# Nanobody mutations against a bacterial AAA ATPase domain

## The target and its site

The target is a bacterial protein annotated as an AAA ATPase, possibly one domain of a longer chain. Proteins of this family use ATP to drive mechanical work on other molecules.

Target sequence: MLRTLVETELAARDASNVVNRLKAAAFPVPKTLESFDVATSSIQPKVFDYLSSLEWIRAQRNLAIIGPAGTGKSHTLIGLGTAAIHAGLKVRYFAAADLVETLYRGMADNTVGKIIESLLRVDLIILDELGFAPLDDTGTQLLFRLVAGAYERRSLAIGSHWPFEQWGRFLPEQTTAVSILDRLLHHATVVITDGQSYRMKDAQHRKENATTT

The binder is a nanobody, numbered sequentially along the chain shown.

Starting nanobody: QVQLVESGGGLVQAGGSLRLSCAASGRTSDIILMGWFRQAPGKEREFVAAIYLILGSTYYADSVKGRFTISRDNAKNTVYLQMNSLKPEDTAVYYCAASDYFMDGRSPDEYDYWGQGTQVTVSS

The site centers on a target strand, Ala188 to Thr193, rich in nonpolar side chains. Around it lie helical residues (Lys46, Val47 and Tyr50; Leu181, Asp182, Leu185 and His186) and loop residues, including Gln44, Phe164 and Asp194. The site thus offers a greasy center with a positive charge at Lys46 and a negative one at Asp194.

In the starting nanobody, CDR1 met Ile192 and Asp194, CDR2 covered Leu185 and its neighbors, and CDR3 ran from Gln44 to the strand. Both structures and outcomes are computed, not measured: each change in binding is read from how a structure prediction model scored the variant's interface. Each design was compared with the current lead, which at first was the starting nanobody.

## Asp112→Asn

Binder Asp112, in CDR3, hydrogen-bonded to target Gln44. The mutation to Asn removed its negative charge but kept a polar side chain of similar size. This design was predicted to bind more weakly, so the lead stayed as it was. The model did not place Asn112 reliably, and since Asn can also hydrogen-bond, the contacts do not explain the loss.

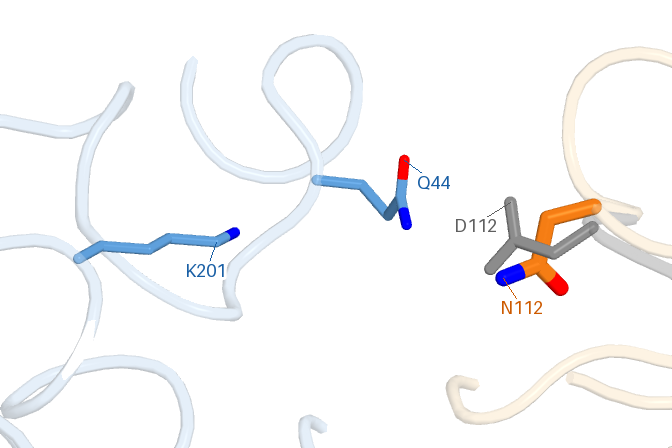
Asp112→Asn, with the old side chain in gray, the new one in orange, and target residues Gln44 and Lys201 in blue. Dashes in these pictures mark polar contacts in a single prediction; the text counts only contacts that most of the models share.

## Ser99→Asn, Tyr101→His and Asp109→Glu

Three CDR3 mutations came together. Ser99 had no lasting contact with the target, Tyr101 lay against target Gln44 and Val47, and Asp109 only grazed Lys46. The combination was computed to be unfavorable, and the lead was kept. None of the three new side chains had a dependable position. His is smaller than Tyr and may have covered Val47 less well, but the design cannot separate the three effects.

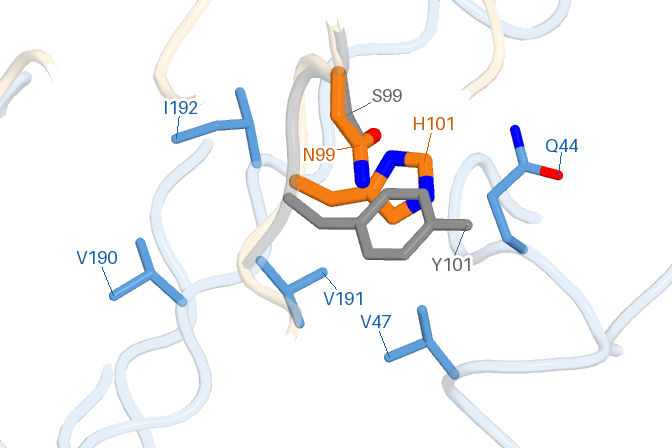
Tyr101→His and Ser99→Asn laid onto the earlier design's pose, near target residues Gln44, Val47, Val190, Val191 and Ile192.

## Ser99→Asn and Tyr101→His

This design had the same two mutations with Asp109 left in place. As before, Tyr101 supplied the contact with Gln44 and Val47, while Ser99 supplied none that lasted. A predicted loss followed, and the current lead did not change. The new residues were again poorly resolved. The loss therefore did not require the change at 109, and a weaker fit of His101 remains a possible reason.

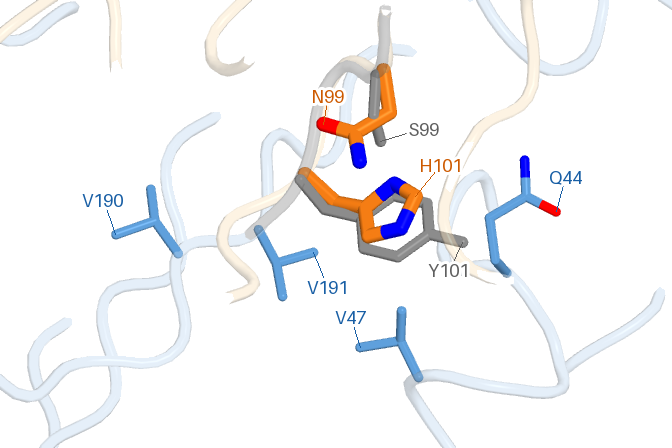
Tyr101→His and Ser99→Asn laid onto the earlier design's pose, near target residues Gln44, Val47, Val190 and Val191.

## Tyr113→Arg

Tyr113, late in CDR3, made no steady contact with the target. Arg replaced its aromatic ring with a long, positively charged chain. Predicted affinity decreased, and the lead stood. Arg113 was not placed with confidence, and because Tyr113 had no clear partner to lose, the contacts leave this result unexplained.

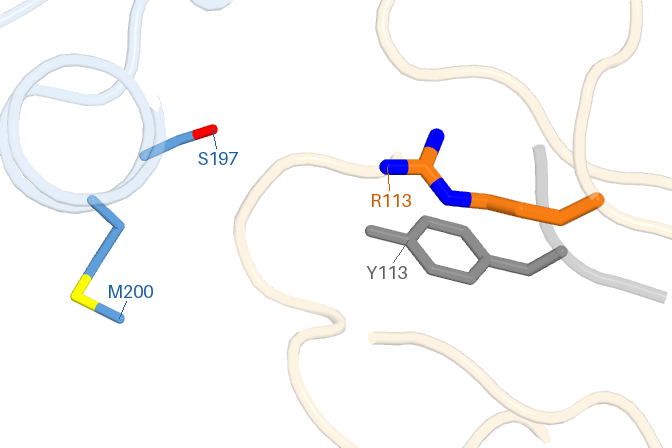
Tyr113→Arg, shown with target residues Ser197 and Met200.

## Leu55→Val and Phe102→Gly

In CDR2, Leu55 nestled against target Leu181, Asp182 and Leu185. In CDR3, the backbone of Phe102 was hydrogen-bonded to the backbone of Val190. Val shortened the first side chain, and Gly removed the second. The pair was computed to be unfavorable and was not carried forward. Neither new residue had a trustworthy pose. Both mutations removed nonpolar bulk, a plausible cause, though their shares cannot be told apart.

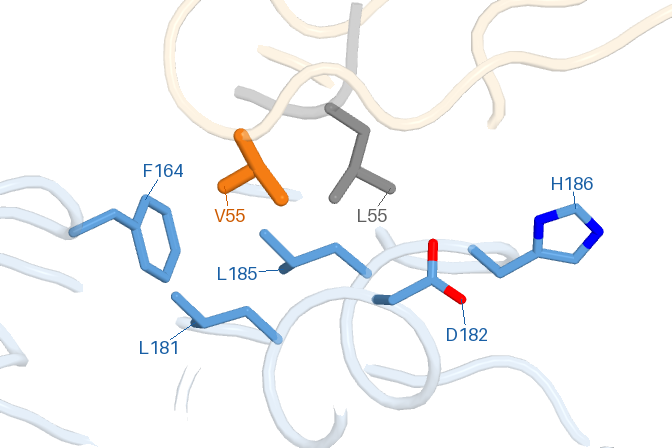
Leu55→Val, shown with target residues Phe164, Leu181, Asp182, Leu185 and His186.

## Arg27→Tyr, Met103→Val and Asp109→Glu

Arg27, in CDR1, formed a salt bridge with target Asp194. Met103 touched Tyr50 and Thr189, and its backbone hydrogen-bonded to Arg61. Asp109 had slight contact with Lys46. With all three mutated, the nanobody was predicted to bind more weakly, and the lead held. The new contacts could not be read. Tyr27 cannot replace Arg's positive charge opposite Asp194, which may have contributed, but no single mutation can be blamed.

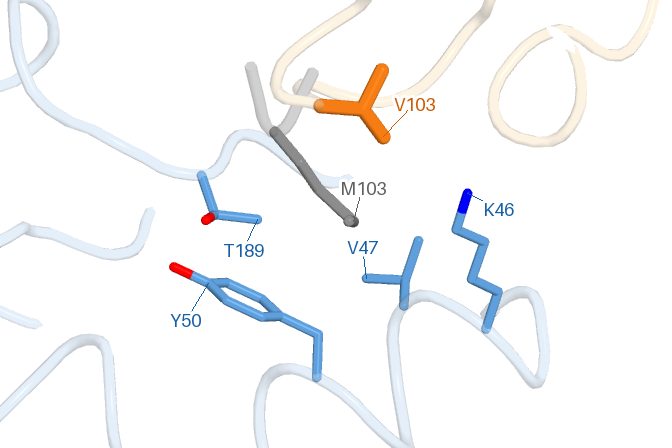
Met103→Val laid onto the earlier design's pose, near target residues Lys46, Val47, Tyr50 and Thr189.

## Tyr101→His

Here the mutation at 101 stood alone, in place of the Tyr that rested on Gln44 and Val47. The result was a predicted loss, leaving the lead unchanged. His101 had no reliable placement. In this background the substitution was unfavorable by itself, perhaps because His is smaller and more polar than Tyr beside Val47.

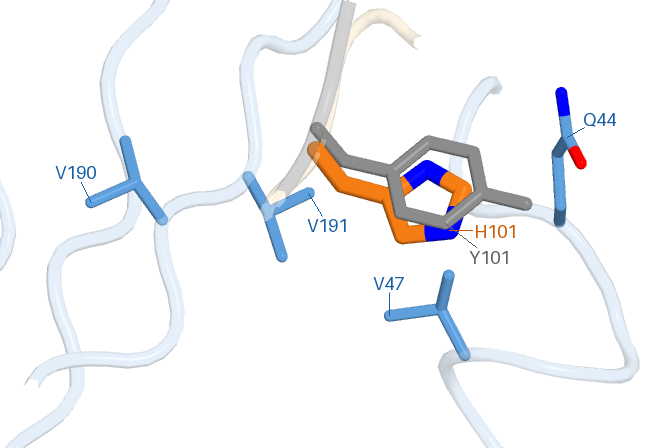
Tyr101→His, shown with target residues Gln44, Val47, Val190 and Val191.

## Leu55→Thr

Leu55 was in contact with Leu181, Asp182 and Leu185. Thr is smaller and carries a hydroxyl group. Predicted affinity decreased, and the current lead was retained. Thr55 could not be positioned with certainty. Less nonpolar surface facing the two target leucines is the likely reason.

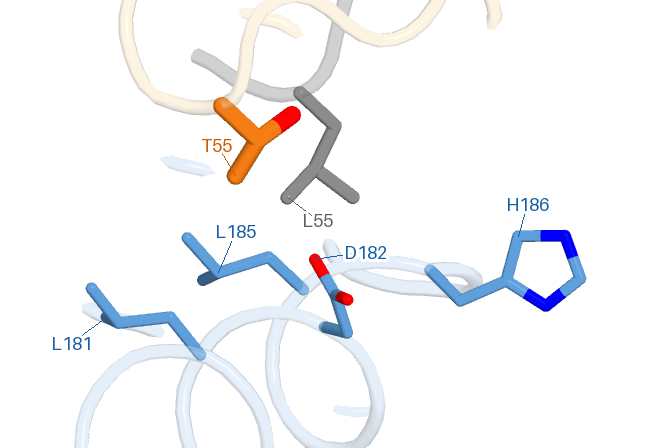
Leu55→Thr, shown with target residues Leu181, Asp182, Leu185 and His186.

## Ile32→Trp, Asp100→Phe and Tyr101→Gln

Ile32, in CDR1, sat against target Val190 and Ile192. Asp100 had only marginal contact with the same two residues, and Tyr101 covered Gln44 and Val47. The triple mutant was computed to be unfavorable, so it was set aside. The model gave no firm view of the new contacts. Trp is much bulkier than Ile and may not have fitted the same space, but the three effects remain entangled.

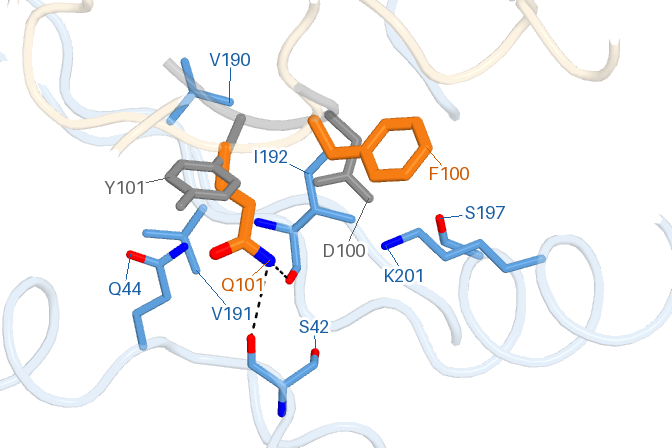
Tyr101→Gln and Asp100→Phe, shown with target residues Ser42, Gln44, Val190, Val191, Ile192, Ser197 and Lys201.

## Asp30→Glu, Tyr52→Trp and Phe102→Leu

Asp30 touched Ile192 but lay close to Asp194, which has the same charge. Tyr52 contacted Leu185 and Val190, and Phe102 paired through its backbone with Val190. This trio was predicted to bind more weakly, and the lead remained in place. How the new residues sat is uncertain. Glu30 kept the negative charge near Asp194, so that strain probably persisted, though it cannot by itself account for a loss.

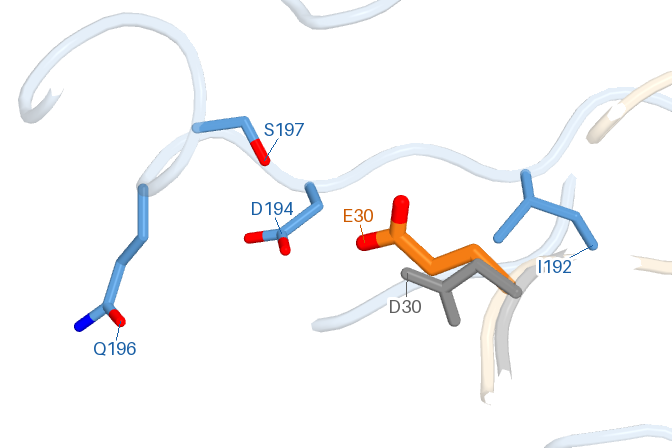
Asp30→Glu, shown with target residues Ile192, Asp194, Gln196 and Ser197.

## Asp30→Met, Asp100→Thr and Tyr101→His

The starting contacts were Asp30 with Ile192, near the like charge of Asp194; Asp100 marginally with Val190 and Ile192; and Tyr101 with Gln44 and Val47. Met and Thr each removed a negative charge, and His again replaced Tyr. The combination was computed to be favorable and became the current lead. Met30 contacted Ile192 and Asp194, Thr100 formed a backbone-to-backbone hydrogen bond with Ile192, and His101 touched Gln44, Val47 and Val191. Relief of the charge clash near Asp194 may have helped, but the gain belongs to the set.

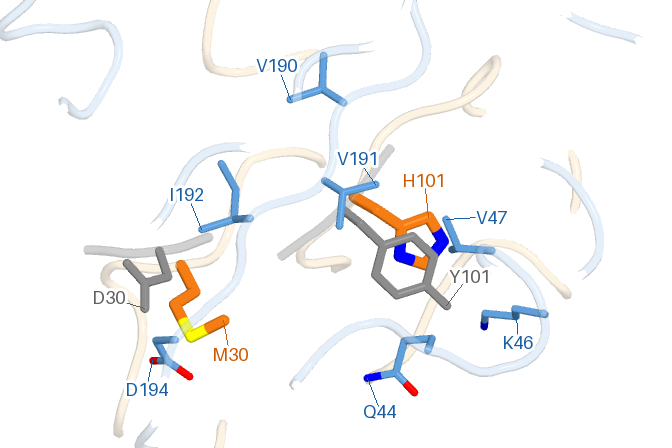
Tyr101→His and Asp30→Met, shown with target residues Gln44, Lys46, Val47, Val190, Val191, Ile192 and Asp194.

## Tyr52→Phe

In the current lead, Tyr52 had only light contact with target Leu185 and Val190. Phe keeps the ring and drops the hydroxyl. There was a large predicted gain, and this design took over as the lead. Phe52 settled more fully against the same two residues. A purely nonpolar ring probably suits these greasy neighbors better, and here the credit is clear because nothing else changed.

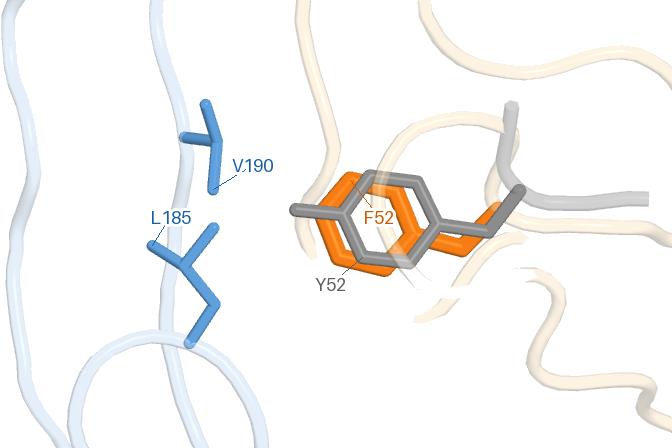
Tyr52→Phe, shown with target residues Leu185 and Val190.

## Ile32→Arg

Ile32 still lay against Val190 and Ile192. Arg put a positive charge at that position. The design was predicted to bind far more weakly, and the lead was unchanged. Arg32 had no dependable pose. A charged side chain is poorly matched to two nonpolar ones, the likely cause of so large a loss.

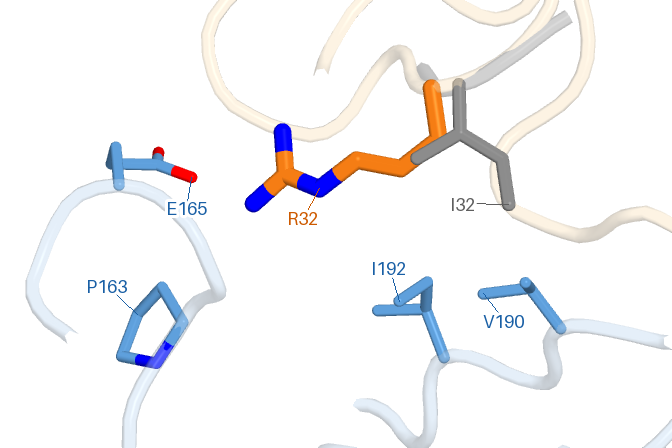
Ile32→Arg, shown with target residues Pro163, Glu165, Val190 and Ile192.

## Met30→Asn, Ile32→Val and His101→Tyr

In the lead, Met30 touched Ile192 and Asp194, Ile32 touched Val190 and Ile192, and His101 touched Gln44, Val47 and Val191. This design shortened the first two side chains and restored Tyr at 101. Predicted affinity was essentially unchanged, and the lead was kept. Asn30 and Val32 each retained only Ile192, while Tyr101 held all of His101's contacts and added Lys46. Elsewhere, Leu55 gained Asp182 and Met103 lost Val47. Small gains and losses may have canceled out.

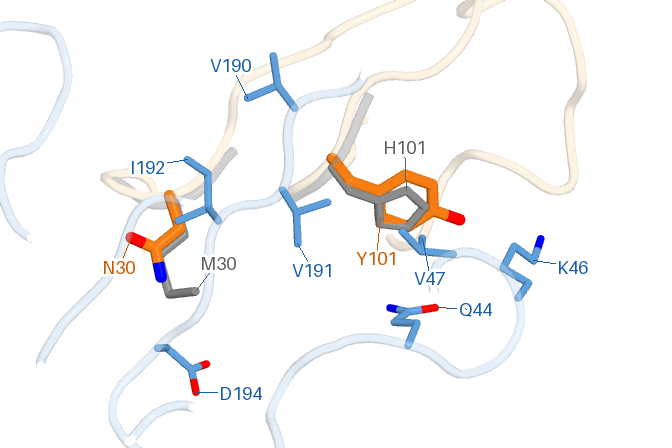
His101→Tyr and Met30→Asn, shown with target residues Gln44, Lys46, Val47, Val190, Val191, Ile192 and Asp194.

## Asp109→Glu and Asp112→Asn

In the current lead, Asp109 formed a salt bridge with Lys46, and Asp112 hydrogen-bonded to Gln44. Glu lengthened the first side chain and kept its charge; Asn removed the charge of the second. The pair brought a predicted gain and became the new lead. Both original interactions persisted. In addition, the His101 side chain hydrogen-bonded to the backbone of Gln44, and the backbone of Glu110 hydrogen-bonded to Gln44. This added polar contact may explain the improvement, but the two mutations were not separated.

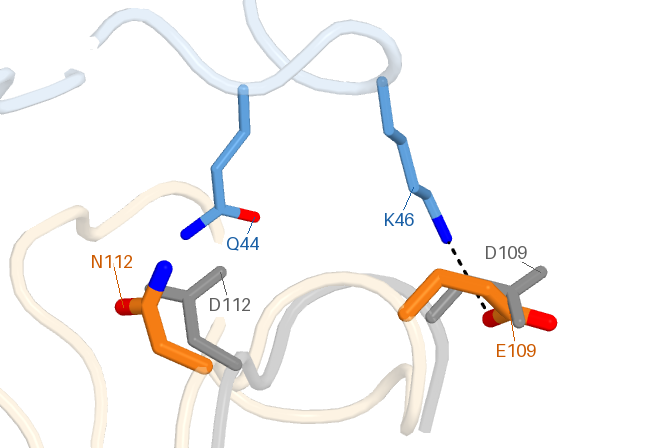
Asp109→Glu and Asp112→Asn, shown with target residues Gln44 and Lys46.

## The best design overall

That last design was the best of the series, computed to be far more favorable than the starting nanobody. It carries Met30, Phe52, Thr100, His101, Glu109 and Asn112.

Final nanobody: QVQLVESGGGLVQAGGSLRLSCAASGRTSMIILMGWFRQAPGKEREFVAAIFLILGSTYYADSVKGRFTISRDNAKNTVYLQMNSLKPEDTAVYYCAASTHFMDGRSPEEYNYWGQGTQVTVSS

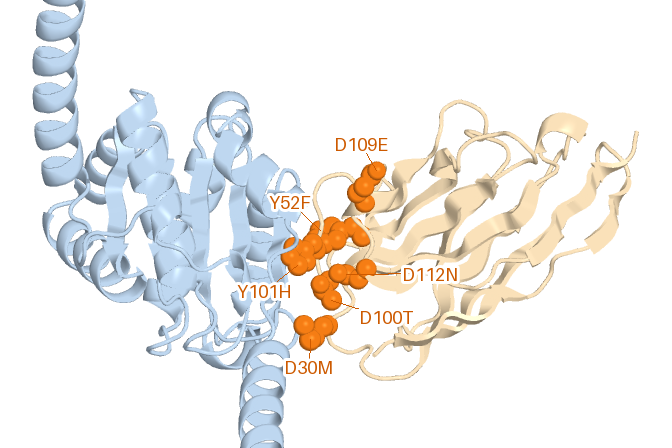
The whole final complex, with the target in pale blue, the binder in pale orange, and side chains that differ from the start as orange spheres.

## What this target wants from a binder

The predictions favor nonpolar side chains over the center of the site. Position 52 gives the clearest lesson: Phe against Leu185 and Val190 was a large improvement over Tyr. Position 32 wants an uncharged, nonpolar residue facing Val190 and Ile192; Arg was strongly unfavorable, while Val was tolerated within a neutral combination. At 55, Leu is favored over Thr, and probably over Val, which was tried only alongside another change.

At the edges, charge should be matched. Arg27 pairs with Asp194, and an acid at 109 pairs with Lys46. Near Asp194, a negative charge at 30 is best avoided; Met appeared in a favorable set, though its own share is unknown.

Around Gln44, context matters. His101 was unfavorable alone in the starting nanobody yet part of a later gain, and Asn112 likewise failed alone but succeeded beside Glu109. Both are best judged together with their neighbors. The backbone pairings of residues 100 and 102 with the target strand also seem worth preserving, although no design tested either position alone. Finally, Arg at 113 is best avoided, even though the contacts do not show why.